The target is a TfoX family protein from Hyphomicrobiales, or possibly one domain of it: MFGGAGVYCDGLMFGLVAGEVLYFRVDAGNGAAFAAEGLEPFTYQARGRDVVLPYRRVPERLFDDPDEMTAWAREALAAARRAAARRRPRHGRSRP

The starting binder is a nanobody of 121 residues: QVQLQESGGGLVQAGGSLRLSCAASRSFSNVLELNWYRQPPGMQRELVATIIVDEDPSYADSVKGRFTISRDRARNTVYLQMNSLKPEDTGVYYCNAVGFRSGSTPVEEYWGQGTQVTVSS

Here is the predicted structure of the unmutated complex.
Amino acid sequence: MFGGAGVYCDGLMFGLVAGEVLYFRVDAGNGAAFAAEGLEPFTYQARGRDVVLPYRRVPERLFDDPDEMTAWAREALAAARRAAARRRPRHGRSRP
Amino acid sequence: QVQLQESGGGLVQAGGSLRLSCAASRSFSNVLELNWYRQPPGMQRELVATIIVDEDPSYADSVKGRFTISRDRARNTVYLQMNSLKPEDTGVYYCNAVGFRSGSTPVEEYWGQGTQVTVSS
């Protein structure tokens, strides 16, 4: 088992925890809220290159406000669902 | 500690197929990247295929359309399906994972020991 943690709902990763920082999945649907607060993306280095993932740190106030935390988490989950839908074209996911 | 073990290499005729497997000793649930590399004889190791979490797989140009990387989360295994093999695909193939690390640093990296693939004319 690797250390650190992905945050999942129904097998879909919508957040991650690294270095004691919580990050949520971001796309055009929820990114404006993160940009308005200057929240930085999660990055890591592999093989001498920087990798930037579509996850941004959450505002620290969310840890003191469960209702707001839930709202932001739902938006992150929606972003994750949009990304998953784009990753697998519909013809490849059709039922017989 | 995660240990990676490749298998499925061997000798195959050009045009043939092989499926490489990379089994992890522990769950892959927190993996950020899964990669296959290869080292051709007398050459440097090169990236062949990549899955980054929540992204489509990507491939080196030399293998696009012939190789497919996939994962089976239930079996903690990564695969490389290699079709239409050519002699230039010969080399040692390595599995590589980048994942979360508990505690103070965000990621760590693991390598398998490698499996030999030899494609004859």
């Amino acid at each position: 088992m690797f250390g650190g943690a992905g945050v999942y709902c129904d097998g879909l990763m919508f957040g991650l925890v690294a270095g004691e920082v919580l990050y949520f999945r971001v796309d055009a649907g929820n990114g404006a809220a993160f940009a308005a607060e200057g929240l930085e993306p999660f990055t890591y280095q592999a093989r001498g290159r920087d990798v930037v993932l579509p996850y941004r740190r959450v505002p620290e106030r969310l840890f003191d406000d469960p209702d707001e935390m839930t709202a932001w988490a739902r938006e992150a989950l929606a972003a994750a669902r949009r990304a998953a839908a784009r990753r697998r074209p519909r013809h490849g996911r059709s039922r017989p | 500690q995660v240990q990676l073990q490749e298998s499925g290499g061997g000798l195959v005729q050009a045009g043939g197929s092989l499926r490489l497997s990379c089994a992890a000793s522990r769950s892959f649930s927190n993996v950020l990247e899964l990669n296959w590399y290869r080292q051709p004889p007398g050459m440097q190791r090169e990236l062949v295929a990549t899955i980054i979490v929540d992204e489509d797989p990507s491939y080196a140009d030399s293998v696009k359309g012939r190789f497919t990387i996939s994962r089976d989360r239930a079996r903690n295994t990564v695969y490389l399906q290699m079709n239409s093999l050519k002699p230039e695909d010969t080399g040692v193939y390595y599995c590589n994972a980048v994942g979360f690390r508990s505690g103070s640093t965000p990621v760590e990296e693991y390598w398998g020991q490698g499996t030999q693939v030899t494609v004859s004319s």

The site spans several target strands, which carry Gly4, Ala5, Met13, Arg25, Tyr44 and Tyr55, and loops bearing Phe2, Phe42, Arg47 and Arg87. It offers exposed backbone and nonpolar side chains alongside positive charge, and all three of the binder's CDR loops reach it. Numbering runs sequentially along each chain, without an antibody scheme. Every structure and binding outcome here is predicted, and none has been measured. Each variant is built from, and compared with, the best design so far, called the incumbent.

We begin with two edits to the binder, Leu32Arg in CDR1 and Val53Pro in CDR2. The predicted outcome is a large decline in binding. Leu32 rests against the target's Phe42 and Tyr44, while Val53 only grazes target Met13 and Leu53. The variant cannot be placed reliably on the target. A charge may suit the aromatic patch poorly, and proline may distort CDR2, but the two effects cannot be separated.

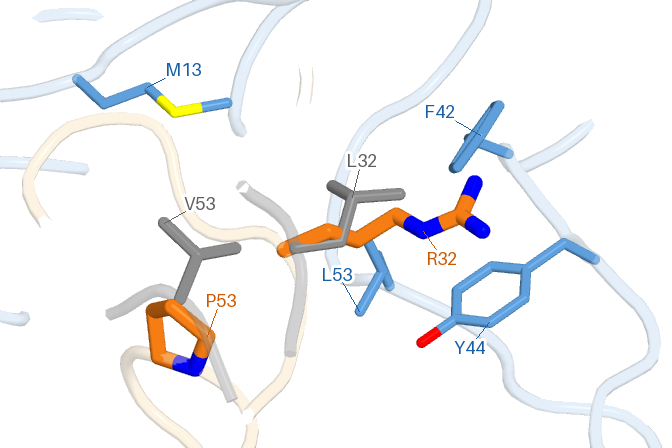
Leu32Arg and Val53Pro near target Met13, Phe42, Tyr44 and Leu53, with old side chains gray, new ones orange and target residues blue. Each close-up shows one of several predicted models, with close polar atoms joined by dashes; only those that persist from model to model count as bonds in the text.

The variant with Asp56Glu in CDR2 and Ser102Asp in CDR3 roughly keeps its predicted affinity. Glu56 lies against target Arg87 as the shorter aspartate does, and position 102 still just brushes target Gly3. The binder's Val98 loses touch with target Tyr44, at no evident cost. The starting design remains the incumbent.

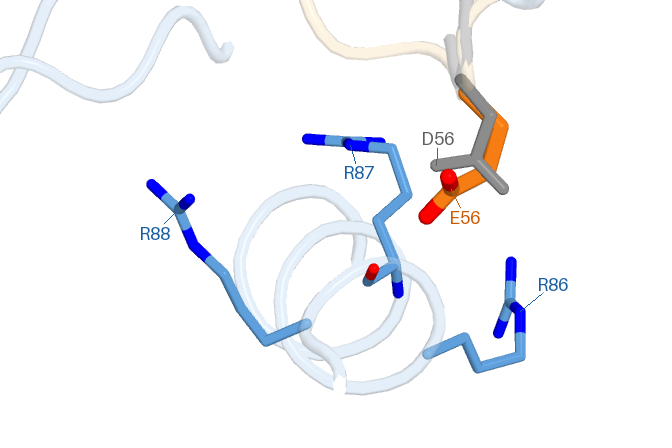
Asp56Glu beside target Arg86, Arg87 and Arg88.

Asp54Asn together with Phe100Ser is predicted to hurt binding. In the incumbent, Asp54 hydrogen-bonds to target Tyr55. Phe100 in CDR3 makes a backbone-to-backbone hydrogen bond with target Gly3 and nestles among target Gly4, Leu16, Ala18 and Phe42. The variant has no dependable pose. Serine cannot fill the space of a ring, and asparagine is a weaker acceptor than aspartate, so either could be responsible.

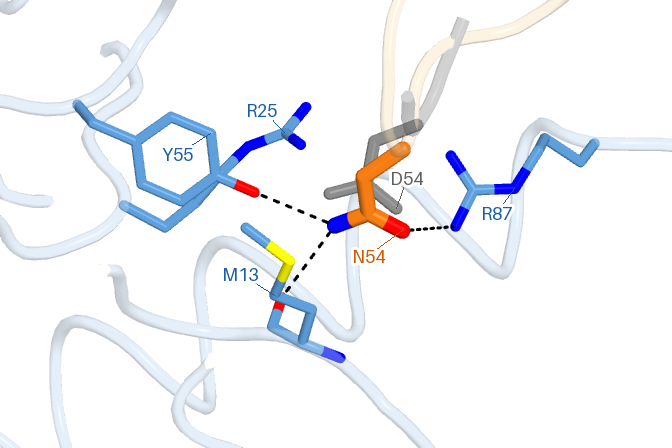
Asp54Asn with target Met13, Arg25, Tyr55 and Arg87.

Set against the incumbent, the variant with Glu33Gln in CDR1 and Val107Ile in CDR3 is inferior in predicted binding. Both original residues touch target Tyr44, and Glu33 also hydrogen-bonds to it. The edits are conservative, yet the model settles on no clear binding mode, and the old contacts do not explain why.

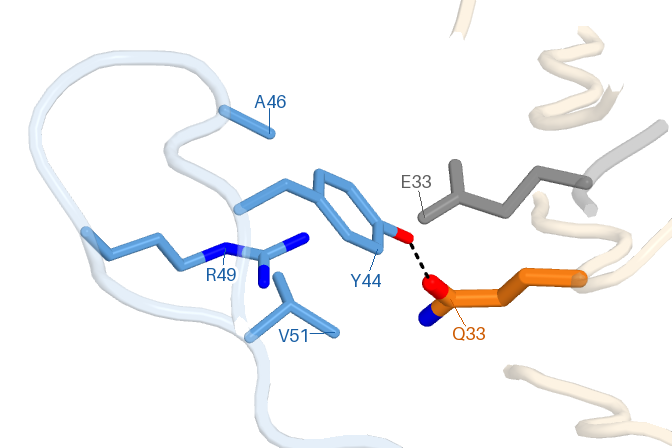
Glu33Gln near target Tyr44, Ala46, Arg49 and Val51.

Next come Asp56Ser and, in CDR3, Gly99Pro. The computed outcome is essentially no change. Serine keeps only a faint contact with target Arg87, proline gives up the glycine's light touch on target Phe2, and the binder's Phe100 parts from target Ala18. These contacts appear dispensable here, though neither edit is kept.

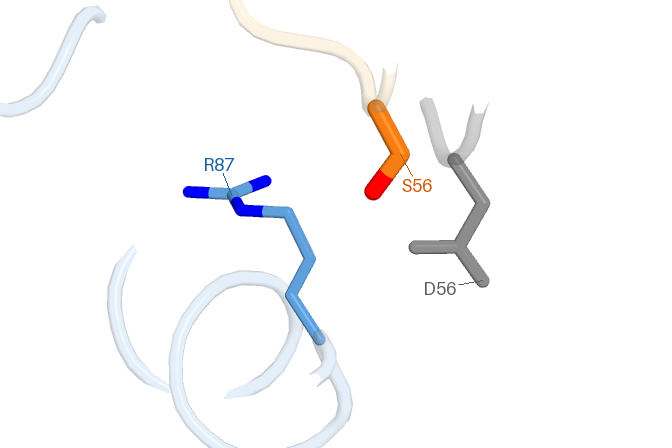
Asp56Ser beside target Arg87.

The variant with Asn30Leu and Glu33Asp, both in CDR1, gains predicted affinity. Asn30 touches target Ala5 and hydrogen-bonds to the backbone of target Gly4. Leucine cannot make that bond with its side chain, but it reaches target Met13 as well as Ala5, and as the pose shifts the binder's Ser29 takes over the bond to Gly4. Asp33 retains the contacts with target Tyr44 and adds a salt bridge to target Arg47. Added nonpolar contact and charge pairing may both contribute. This variant becomes the incumbent.

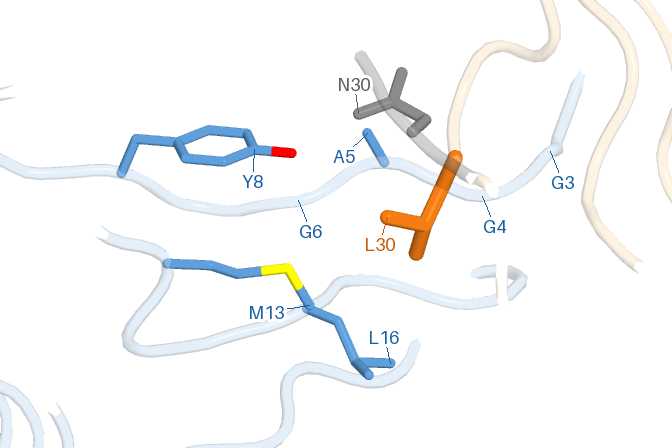
Asn30Leu among target Gly3, Gly4, Ala5, Gly6, Tyr8, Met13 and Leu16.

The combination of Leu32Asn, Phe100Lys and Ser104Arg is predicted to hurt binding severely. Leu32 and Phe100 both lean on target Phe42, whereas Ser104 in CDR3 merely skims target Phe2, Gly3 and Gly4. No convincing complex emerges. The likeliest reading is that polar replacements strip the nonpolar cover from around Phe42.

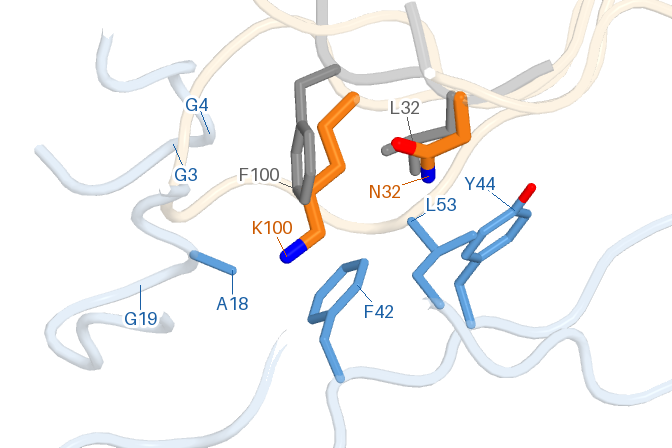
Phe100Lys and Leu32Asn, overlaid on the incumbent's pose, near target Gly3, Gly4, Ala18, Phe42 and Tyr44.

The variant carrying Asp33Asn and Thr105Ser proves inferior to the incumbent in modelled binding. Asn33 loses the salt bridge to target Arg47 and the hydrogen bond to target Tyr44. Ser105 in CDR3, a methyl group smaller, leaves target Phe2 and only grazes Gly3. The binder's Tyr37 and Asn96 also lose their hydrogen bonds to target Arg47, which now lies against binder Trp111 and close to the like-charged binder Arg45. Several small losses probably add up.

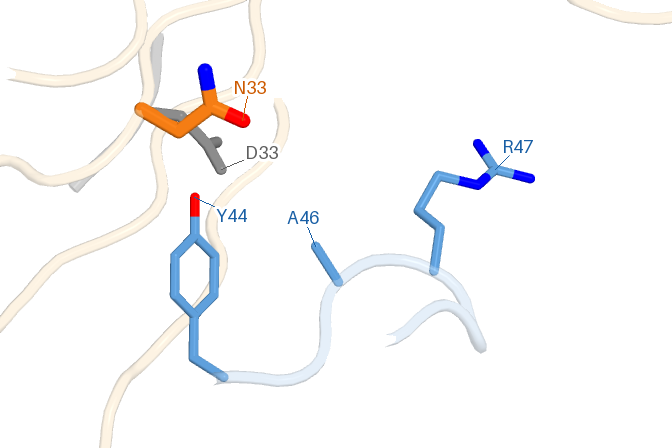
Asp33Asn with target Tyr44, Ala46 and Arg47.

We now make Leu30Lys, Asp33Ser and Val53Lys. The expected outcome for binding is a steep decline. In the incumbent, Leu30 and Val53 both sit against target Met13, and Asp33 links target Tyr44 and Arg47. The variant's position on the target is uncertain. Two lysines would bring charge to a nonpolar patch on an already basic site, and serine may be too short to reach Tyr44.

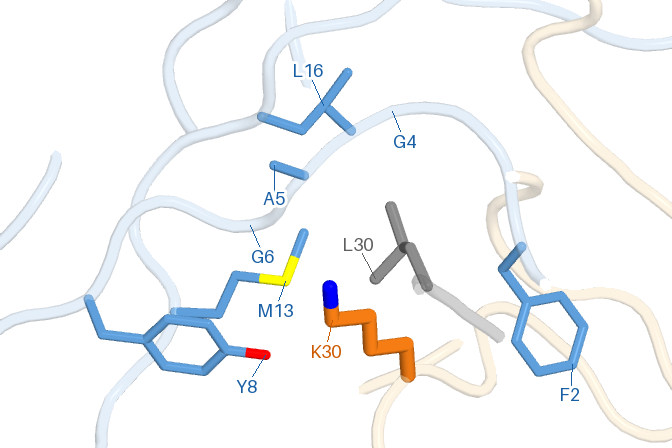
Leu30Lys near target Phe2, Ala5, Tyr8, Met13 and Leu16.

The variant with Asn35Ile in CDR1 and Gly103Ser in CDR3 holds about the same predicted affinity. Ile35 turns a glancing contact with target Arg47 into a firmer one, and Ser103 comes just within reach of target Phe2, Gly3 and Gly4. Meanwhile the binder's Glu109 loses its hydrogen bond to the Arg47 backbone. The exchange seems even, and the incumbent stays.

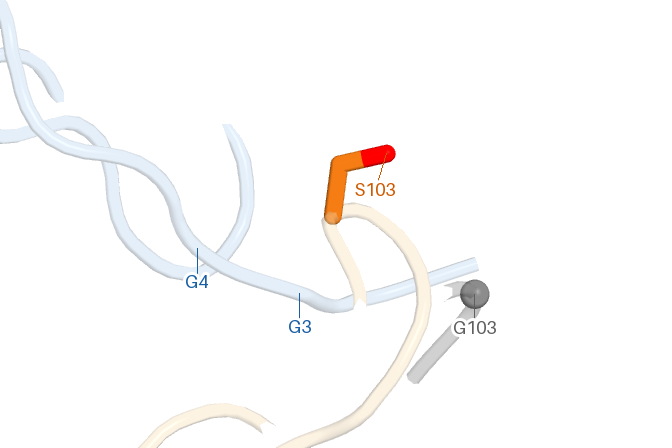
Gly103Ser beside target Gly3 and Gly4, with the incumbent overlaid on the variant's pose.

The CDR3 pair Ser104Gly and Glu109Pro is about neutral for predicted binding. Position 104 remains marginal, and proline abandons the glutamate's contacts with target Arg47. The pose shifts, so that Arg47 meets the binder's Asn35 and Leu47 in place of Tyr37 and Asn96. This long, flexible target side chain apparently accepts different partners. Neither edit is carried forward.

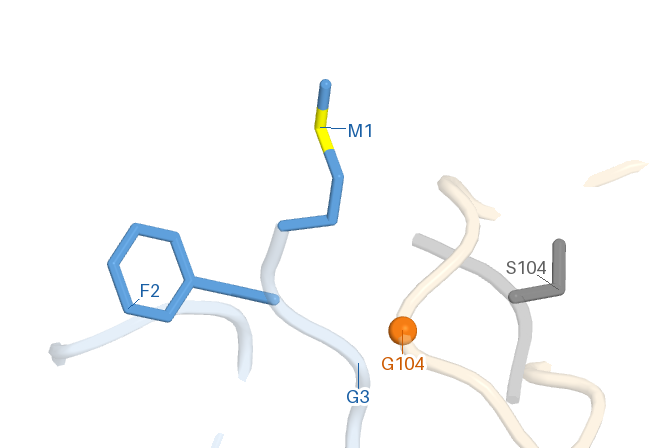
Ser104Gly near target Met1, Phe2 and Gly3.

With Leu30Ile and Asp33Asn, computed binding is far inferior to the incumbent's. Ile30 still touches target Ala5 and Met13, and Asn33 still hydrogen-bonds to target Tyr44, though the salt bridge to Arg47 is gone. However, the pose moves: the binder's Ser29 loses its bond to target Gly4, its Leu32 slides from target Phe42 to Leu53, and its Arg45 again approaches target Arg47. Isoleucine branches closer to the backbone than leucine and may seat CDR1 differently, but Asn33 could equally be involved.

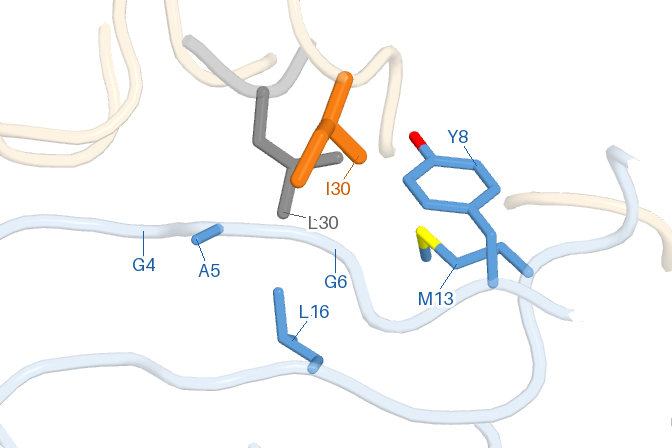
Leu30Ile among target Gly4, Ala5, Gly6, Tyr8, Met13 and Leu16.

Two edits are made in CDR3, Val98Ile and Ser104His. The predicted outcome is an improvement in binding. Ile98 meets target Tyr44 and Ala46 just as valine does, with an extra carbon that may fill the space better. His104 only brushes target Gly3 and Gly4. Elsewhere, the backbone of the binder's Leu32 gains a hydrogen bond to target Tyr44, and target Arg47 trades binder Tyr37 and Asn96 for Asn35 and Leu47. Ile98 is the more plausible contributor, though it is not tested alone. Both edits enter the incumbent.

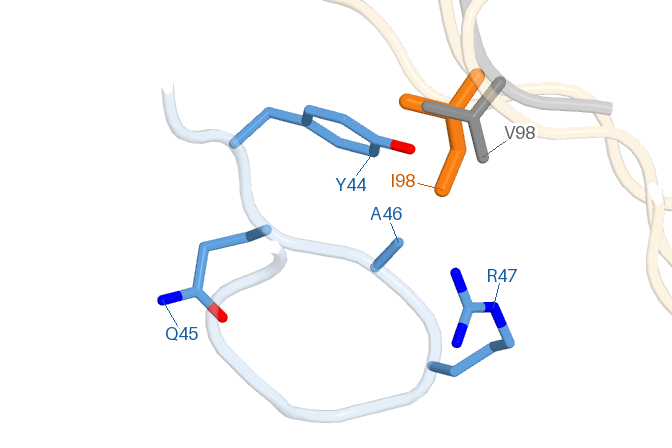
Val98Ile with target Tyr44, Gln45, Ala46 and Arg47.

The variant with Asp33Gln, Gly99Ala and Ser102Arg gains affinity in the prediction. Gln33 still lies against target Tyr44 and hydrogen-bonds to it, but gives up the salt bridge to Arg47. Positions 99 and 102 have no lasting target contact before or after. The binder's Leu32 loses its backbone bond to Tyr44, while its Asp54 gains a salt bridge to target Arg25. That bridge may help, and alanine may stiffen CDR3. Glutamine at 33 earlier accompanied a decline, so its effect seems to depend on the surrounding residues, and a negative charge there is evidently not required. All three edits are carried forward.

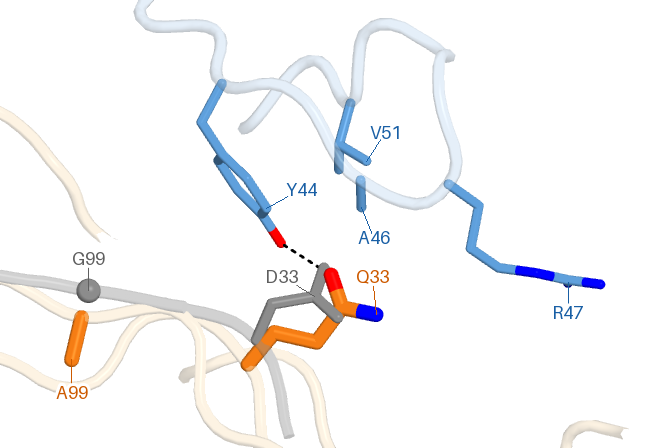
Asp33Gln and Gly99Ala, with target Tyr44, Ala46, Arg47 and Val51.

Ile52Leu in CDR2 combined with Thr105Ile hurts modelled binding. Position 52 stays only lightly in touch with target Tyr44 and Val51. Thr105 hydrogen-bonds to the backbone of target Phe2, whereas isoleucine, lacking a hydroxyl, simply rests against that residue. The salt bridge to target Arg25 passes from the binder's Asp54 to Glu55, and binder Gln33 no longer lies against target Tyr44. Either the lost hydrogen bond or this rearrangement could explain the decline.

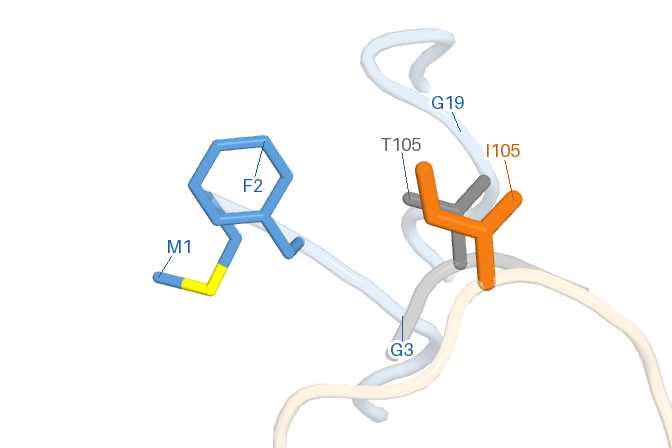
Thr105Ile near target Met1, Phe2, Gly3 and Gly19.

The variant with Ser29Gly, Leu30Pro and Asp56Arg is far inferior to the incumbent in expected binding. Ser29 bonds to the target's Gly4 backbone, Leu30 covers target Ala5, Gly6 and Met13, and Asp56 lies along target Arg87 and Arg88, bonding to the latter's backbone. No reliable pose is found. Glycine and proline may reshape CDR1, and Arg56 would face like charges.

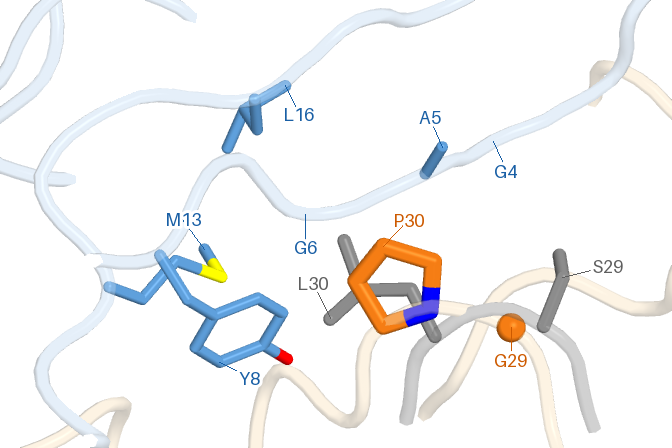
Leu30Pro and Ser29Gly near target Gly4, Ala5, Gly6, Tyr8 and Met13.

Consider Leu32Glu with Asp54Asn. The predicted outcome for binding is a large decline. Leu32 still sits against target Phe42 and Tyr44, and Asp54 now ties together target Arg25, Tyr55 and the Arg87 backbone. The variant cannot be positioned with any certainty. Glutamate would put a charge against aromatic rings, and asparagine cannot form the salt bridge.

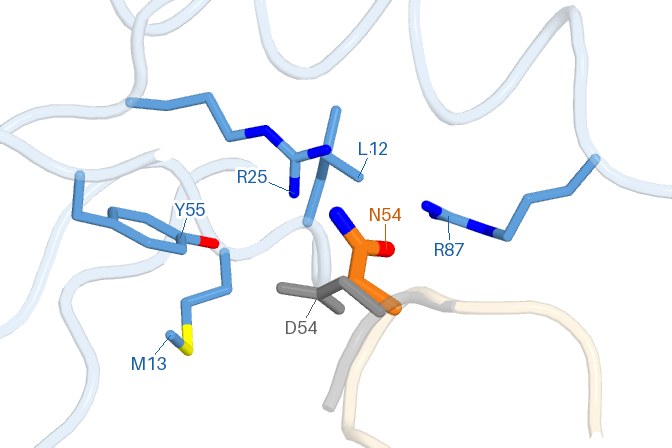
Asp54Asn, overlaid on the incumbent's pose, with target Leu12, Met13, Arg25, Tyr55 and Arg87.

The best design overall carries Asn30Leu, Glu33Gln, Val98Ile, Gly99Ala, Ser102Arg and Ser104His. It is predicted to bind far better than the start, and its interface is modelled with confidence. Its sequence is: QVQLQESGGGLVQAGGSLRLSCAASRSFSLVLQLNWYRQPPGMQRELVATIIVDEDPSYADSVKGRFTISRDRARNTVYLQMNSLKPEDTGVYYCNAIAFRRGHTPVEEYWGQGTQVTVSS

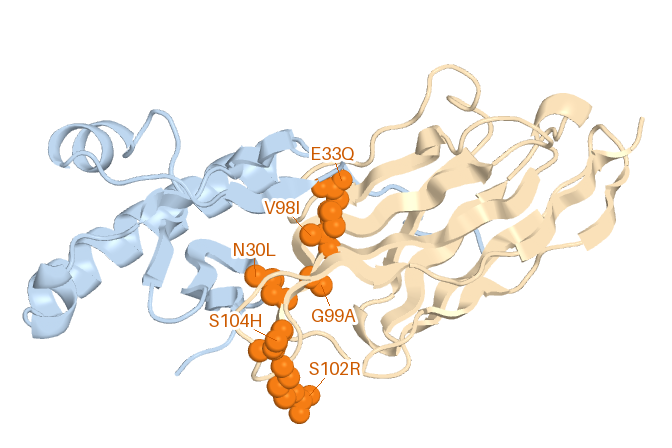
The final complex, with the target pale blue, the binder pale orange and side chains that differ from the start as orange spheres.

What does this target want? Edits always came in groups, so each preference is an inference. The predictions favor nonpolar binder side chains in two areas: Leu30 and Val53 around target Met13, and Leu32, Ile98 and Phe100 around target Phe42 and Tyr44. They also favor well-placed polar groups: Ser29 and Thr105 for the target's exposed backbone at Gly4 and Phe2, a partner for target Tyr44 at 33 (glutamine or aspartate, depending on context), and Asp54 between target Arg25 and Tyr55. Binder positions 102 to 104 look permissive, and 56 accepts an acid or serine.

The predictions argue against polar or charged residues at 32 and 100, asparagine at 33 or 54, lysine or proline at 30 and 53, and arginine at 56 facing the target's own arginines. Even isoleucine at 30 deserves caution, since a side chain can keep its neighbors while the interface around it shifts.